Substitutions in a minibinder against a PilZ protein

A surface that mixes hydrophobic and charged side chains poses a double problem: a binder must cover the greasy parts without stripping water from charges it cannot pair. The site on the type IV pilus assembly protein PilZ from Desulfocurvibacter africanus is such a surface, formed mostly by helices and loops.

Target sequence: MDFKLEIPDGDNQRGAFRTRIPGLKAKLQETGVSFDVKDLSATGIALLATVESRLKEGTTVTADLMIAGKPVLIGLKSKIVRRINQDILACQFVELDRRQEARLDKLVLEFQKRMIAQRKAKQQSKSEDKLG

Starting minibinder, 81 residues: QNYITRREYRRLKRRERRLFRREYGDDSDEESFILYFLNVFERHVQRLAEENGGPARVAAYFYAAQGDYEESDRRLDERFQ

Predicted starting complex, target first:
């Protein structure tokens, strides 16, 4: 495949590499309410949360990341920085300690690598189908 | 405003490589480090202004997401040559 890969335009040029983790939820310690996680990066988390959640920009919440009901990372202080349309809260992590950073880094890296590998496998599968 | 000089960038990258090898052991291959360092660098830079390597960082992530780790690493390093 001959490519000119174009760097994304606009605000995406300044975004962190966000990864999707199947089944990832964020449980807020303040309320006990869980939200699906749209994506995760080294600096932030996007929550699938409607306006009915009563979560507002500028507030800080404490998120426990859960996979299949099991905590994988506890106590992530997250500042809600903006609402994207009606359904998404973009949050930035604040005041993480070194243990939290190291664990977050491992989690994010693991799934970034899986996503890259899945893209490569899908690309190879399409090429094999053409030949067959 | 937290601008990082070329010397500071290289010192950070060397330090993070040593830490990465220690913490990741057998999983400390070069491709994994390139991506790890982008993530750590993102958090290390406290402000993502144009003069703090923002466009180069975004470009590096774009290529890493395509699995082109060599181009990704080159794009970030070029900002601090």
């Amino acid at each position: 495949m001959d490519f000119k890969l174009e760097i994304p335009d606009g605000d995406n040029q300044r975004g962190a590499f966000r990864t999707r983790i199947p089944g990832l939820k964020a449980k807020l310690q303040e309320t006990g309410v869980s939200f699906d996680v749209k994506d995760l990066s080294a600096t932030g988390i996007a929550l699938l949360a409607t306006v009915e959640s009563r979560l507002k920009e500028g507030t800080t919440v404490t998120a426990d990341l859960m996979i299949a009901g099991k905590p994988v990372l506890i106590g992530l202080k997250s500042k809600i920085v903006r609402r994207i349309n009606q359904d998404i809260l973009a949050c930035q992590f604040v005041e993480l300690d070194r243990r939290q950073e190291a664990r977050l880094d491992k989690l994010v890296l693991e799934f970034q690598k899986r996503m890259i590998a899945q893209r490569k496998a899908k690309q190879q599968s399409k090429s094999e189908d053409k030949l067959g | 405003q937290n601008y990082i000089t070329r010397r500071e960038y290289r010192r950070l990258k060397r330090r993070e490589r040593r830490l990465f090898r220690r913490e990741y052991g057998d999983d400390s291959d070069e491709e994994s480090f390139i991506l790890y360092f982008l993530n750590v660098f993102e958090r290390h830079v406290q402000r993502l202004a144009e003069e703090n390597g923002g466009p180069a960082r975004v470009a590096a992530y774009f290529y890493a997401a395509q699995g082109d780790y060599e181009e990704s690493d080159r794009r970030l390093d070029e900002r601090f040559q």

All structures and outcomes here were computed, and none was measured in an experiment. Each mutant was made from the best design so far and compared with it, and substitutions always refer to the binder.

1. Glu42Gln removed a charge from helix 2, where the glutamate lay against target Ala16. Predicted binding was essentially unchanged, and the starting design was retained. The glutamine met target Phe17 and Thr43 in a different pose, suggesting that the charge was dispensable.

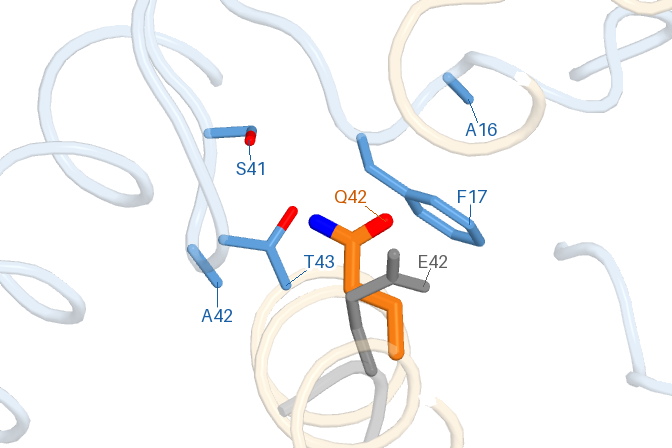
Glu42Gln near target Ala16, Phe17 and Thr43, with the old side chain gray, the new one orange and target residues blue. In every panel, a dashed line is a polar contact in that particular model; a bond that most other predictions lack is treated as absent in the text.

2. Tyr36Thr + Ala65Ser changed a helix 2 tyrosine that grazed target Asp105 and Leu109, and a helix 3 alanine resting on target Phe17. The mutant was a poorer predicted binder. No reliable pose emerged, and either the missing ring or the new hydroxyl beside Phe17 could have been responsible.

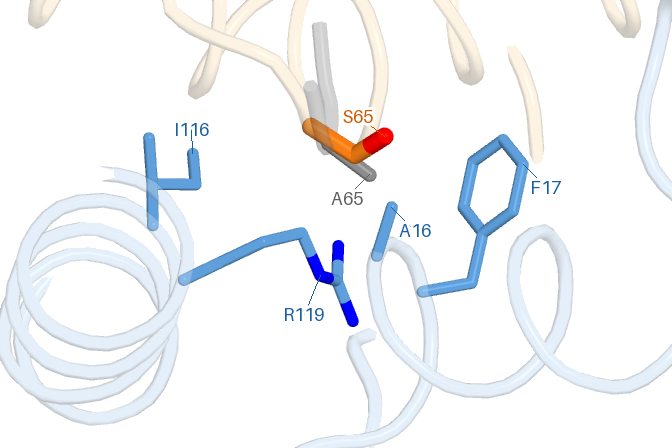
Ala65Ser with target Phe17, Ile116 and Arg119.

3. Val40Arg + Arg43Lys altered helix 2. Val40 brushed target Asp105, while Arg43 formed salt bridges with target Glu101 and Asp105 and hydrogen-bonded to the backbone of target Ala42. Predicted binding was much weaker, and the binder could not be placed with confidence. Lysine keeps the charge but lacks arginine's broad, planar array of hydrogen-bond donors, which may have mattered, as may the added bulk at position 40.

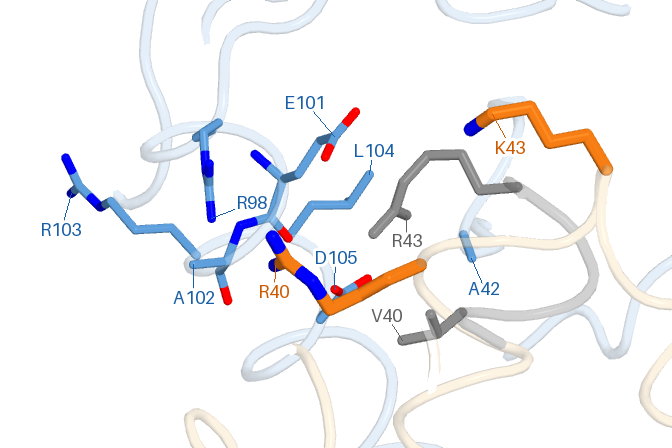
Val40Arg + Arg43Lys overlaid on the earlier pose, near target Ala42, Glu101 and Asp105.

4. Gly67Gln added a side chain to a loop that skimmed target Ile116 and Lys120. It was about level by the score and was not kept. The glutamine found no lasting partner, and the pose shifted. Binder Glu23 and Glu42 gained contacts while Asn39 and Tyr61 lost some, perhaps an even trade.

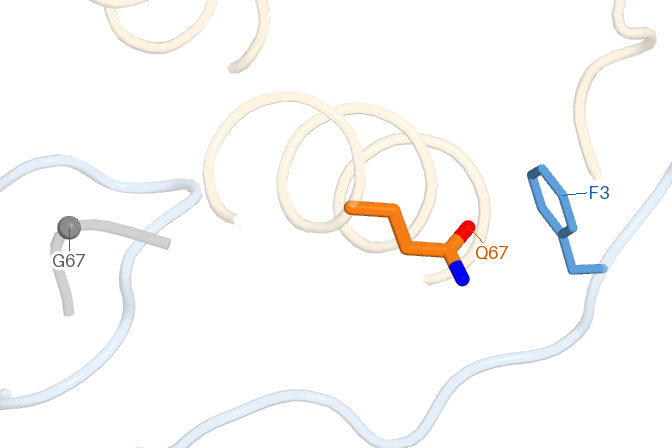
Gly67Gln and target Phe3, with the old binder overlaid on the new pose.

5. Phe20Ile + Tyr61Phe changed a helix 1 ring in light contact with target Leu109 and a loop tyrosine lying on target Ala16 and Phe17. A large predicted loss followed, leaving no dependable pose. The phenylalanine may have supported the binder's fold, or the tyrosine hydroxyl may have mattered, but neither was tested alone.

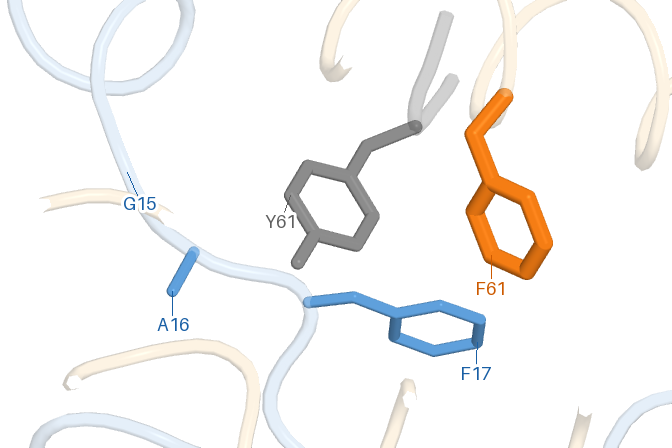
Tyr61Phe on the earlier pose, beside target Ala16 and Phe17.

6. Leu35Ser + Phe62Tyr involved a helix 2 leucine nestled against target Phe17, Leu109 and Gln112, and a helix 3 ring lying along target Leu5 to Pro8. The mutant was far inferior by the score, and its placement was uncertain. Serine would cover much less hydrophobic surface than leucine, although the new hydroxyl at position 62 could also have contributed.

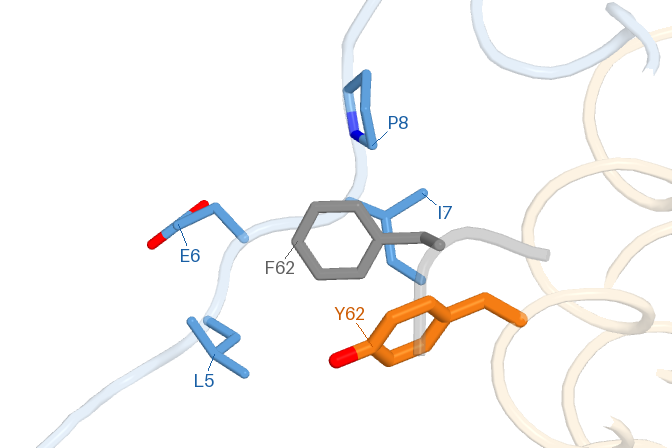
Phe62Tyr on the earlier pose, along target Leu5 to Pro8.

7. Leu35Glu alone replaced the leucine that touched target Phe17, Leu109 and Gln112. This mutant was expected to be a much weaker binder. It had no convincing pose, plausibly because a carboxylate is costly to bury against nonpolar side chains, even with target Lys113 nearby.

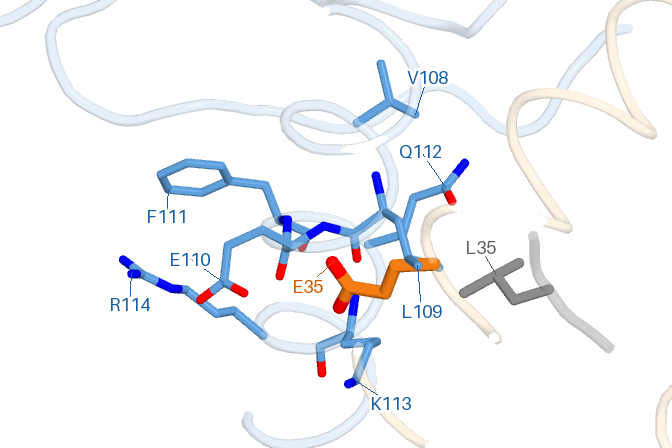
Leu35Glu on the earlier pose, near target Leu109, Gln112 and Lys113.

8. Arg43Ser shortened the side chain linking target Ala42, Glu101 and Asp105. The predicted loss was large, and no clear pose remained. Serine has neither the reach nor the charge to bridge those acids, so this single substitution pointed to the arginine as an anchor.

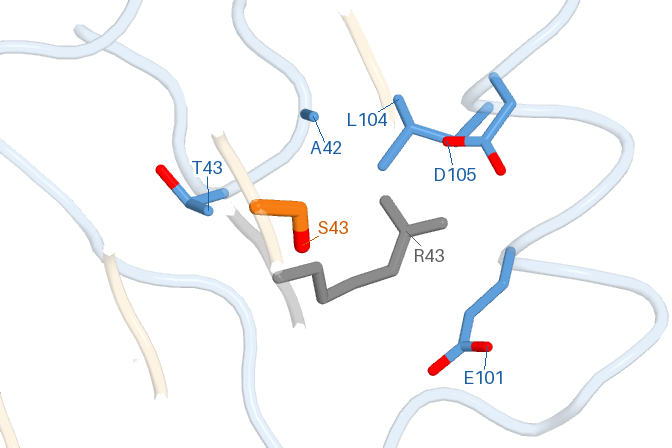
Arg43Ser on the earlier pose, with target Ala42, Glu101 and Asp105.

9. Val40His + Phe62Tyr changed the valine at the edge of target Asp105 and the ring along target Leu5 to Pro8. The result was a far poorer predicted binder without a trustworthy pose. Both mutants containing Phe62Tyr had now fared badly, which cast suspicion on the hydroxyl without isolating it.

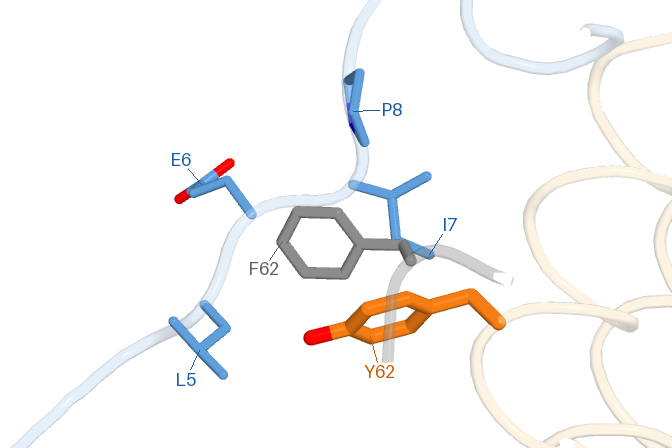
Phe62Tyr overlaid on the earlier pose, beside target Leu5, Glu6, Ile7 and Pro8.

10. Glu42Lys + Ala65Gln reversed a charge next to target Ala16 and enlarged the alanine on target Phe17. Predicted binding was weaker. In a different pose, the lysine lay against Phe17 and the glutamine hydrogen-bonded to target Thr43. These contacts apparently did not make up for the original fit.

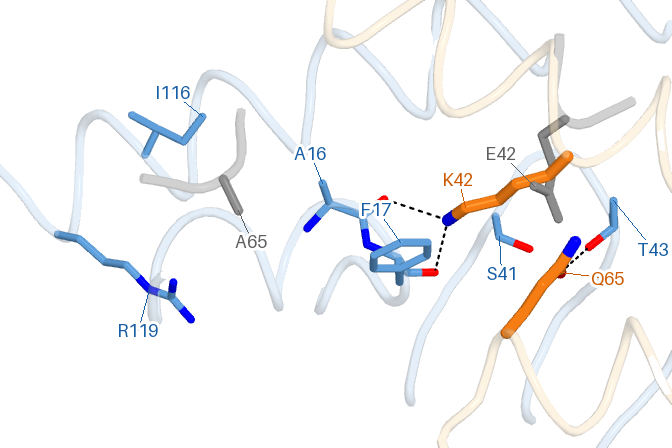
Glu42Lys + Ala65Gln with target Ala16, Phe17 and Thr43.

11. Arg43Gln + Ala65Glu neutralized the partner of target Glu101 and Asp105 and put an acid where alanine met target Phe17. The mutant was much inferior by the score and could not be reliably positioned. Lost salt bridges and a charge against an aromatic face were both plausible causes.

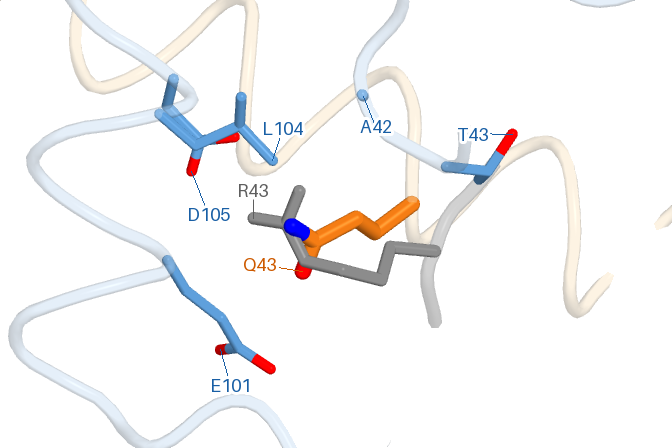
Arg43Gln on the earlier pose, near target Glu101 and Asp105.

12. Tyr36Thr + Glu50Gln replaced the ring grazing target Asp105 and Leu109 and the helix 2 glutamate that formed a salt bridge with target Arg14. Predicted binding was far weaker, with no settled pose. Losing that ion pair may have compounded the loss of the ring, but the effects could not be separated.

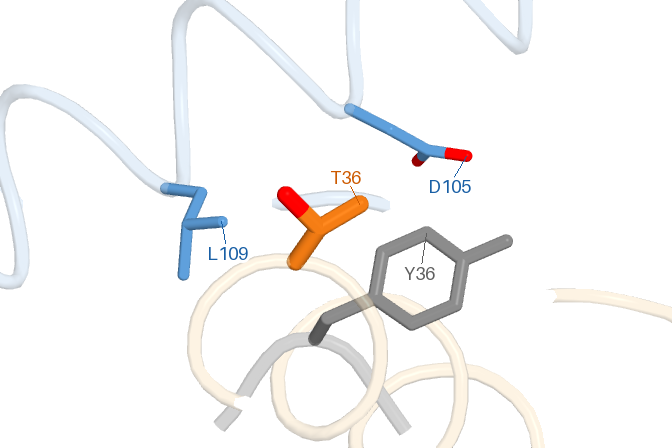
Tyr36Thr on the earlier pose, beside target Asp105 and Leu109.

13. Arg57Ser + Val58Phe altered a loop where the arginine lightly touched target Arg14 and Gly15, and the valine target Asn12, Gln13 and Gly15. This gave a predicted gain, and both substitutions were carried forward. The serine had no steady partner, but the phenylalanine reached target Ile7, and binder Leu35 gained contact with target Ile116. Added hydrophobic packing may have helped, though the credit belonged to the pair.

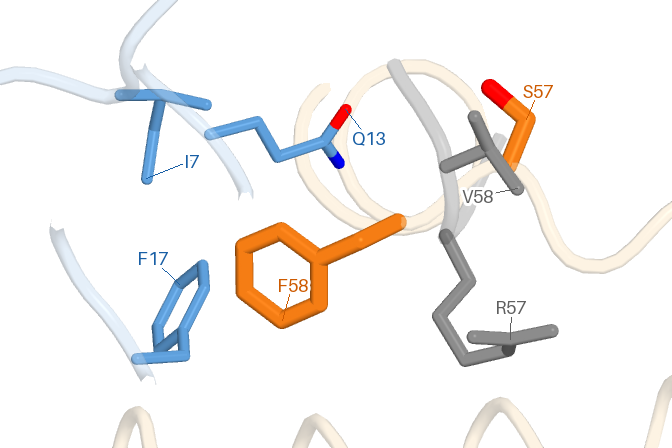
Arg57Ser + Val58Phe near target Ile7, Gln13 and Phe17, with the old binder on the new pose.

14. Tyr63Phe + Arg75Trp changed residues in helices 3 and 4, neither of which steadily touched the target in the best design so far. The mutant was expected to be a weaker binder. The pose shifted, yet neither new ring engaged the target, so the contacts did not explain the loss.

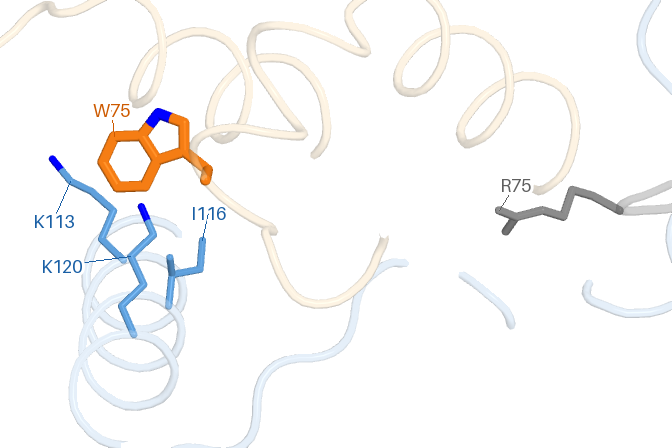
Arg75Trp with target Lys113, Ile116 and Lys120, the old binder overlaid on the new pose.

15. Arg43Tyr + Glu50Leu replaced the arginine contacting target Ala42, Thr43, Glu101 and Asp105, and a glutamate that now only brushed target Gln92. A large predicted loss resulted, with no credible pose. Tyrosine cannot supply the salt bridges, consistent with the other replacements of Arg43, although the leucine may have contributed.

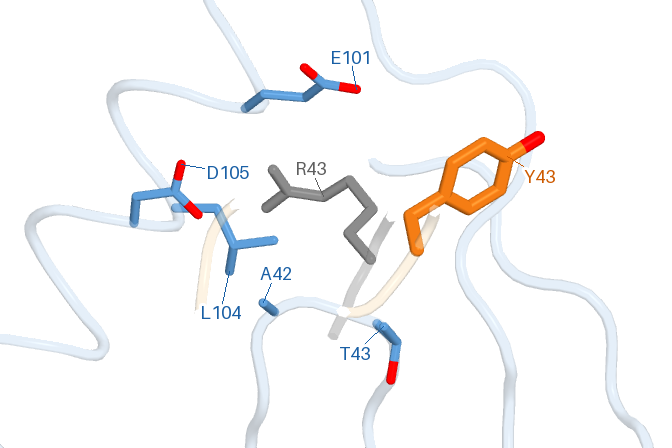
Arg43Tyr on the earlier pose, among target Ala42, Thr43, Glu101 and Asp105.

16. Tyr36Trp enlarged a ring that by now rested on target Asp105. It produced a much poorer predicted binder. Tryptophan touched both Asp105 and target Leu109, but binder Tyr24 lost its hydrogen bond to the backbone of target Lys106. The larger ring may have gained its contact by disturbing the neighboring fit.

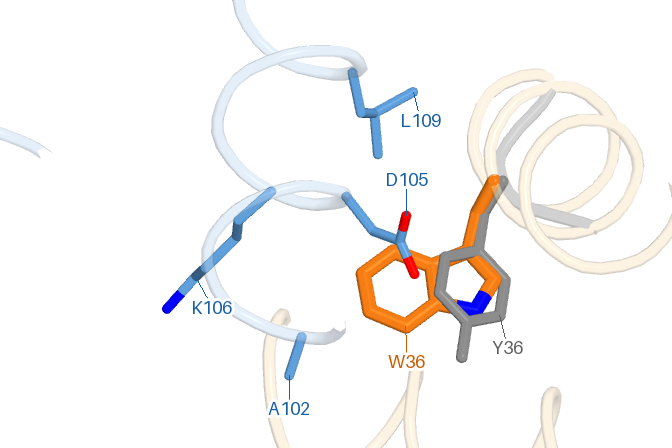
Tyr36Trp with target Asp105, Lys106 and Leu109.

17. Ala59Pro changed a loop residue in glancing contact with target Ile7. Predicted binding was stronger, and the substitution was kept. In a shifted pose, the proline and binder Arg79 lay against target Phe3, and binder Tyr36 met target Leu109. Binder Phe58 left target Ile7, and binder Leu35 left target Ile116. Proline may have stiffened the loop while offering Phe3 a nonpolar ring.

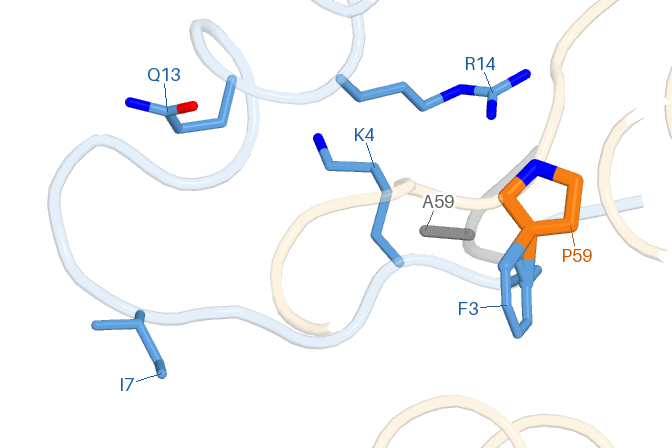
Ala59Pro with target Phe3, Lys4 and Ile7.

The best design overall carried Arg57Ser + Val58Phe + Ala59Pro. It was far superior to the start by the score, and its interface was predicted with confidence.

Final sequence: QNYITRREYRRLKRRERRLFRREYGDDSDEESFILYFLNVFERHVQRLAEENGGPASFPAYFYAAQGDYEESDRRLDERFQ

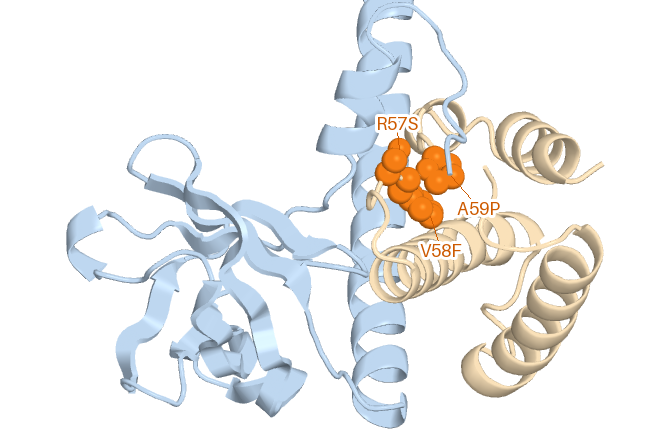
The final complex, with the target pale blue, the binder pale orange and side chains that differ from the start as orange spheres.

For this target, the predictions favored a binder centered on helix 2, with hydrophobic Leu35 against target Phe17 and Leu109, and Arg43 joining target Glu101, Asp105 and the Ala42 backbone. Binder Tyr24, Ser32 and Asn39 added hydrogen bonds to target Lys106, Lys113 and Gln112, respectively, but were never varied. The predicted gains came from the loop at positions 57 to 59, ending with a proline against target Phe3.

The predictions argued against an acid at binder position 35, any tested replacement of Arg43, and tryptophan in place of Tyr36. More tentatively, since the evidence came from paired substitutions, they favored keeping a small nonpolar residue at position 65 and the original aromatic side chains at 61 and 62.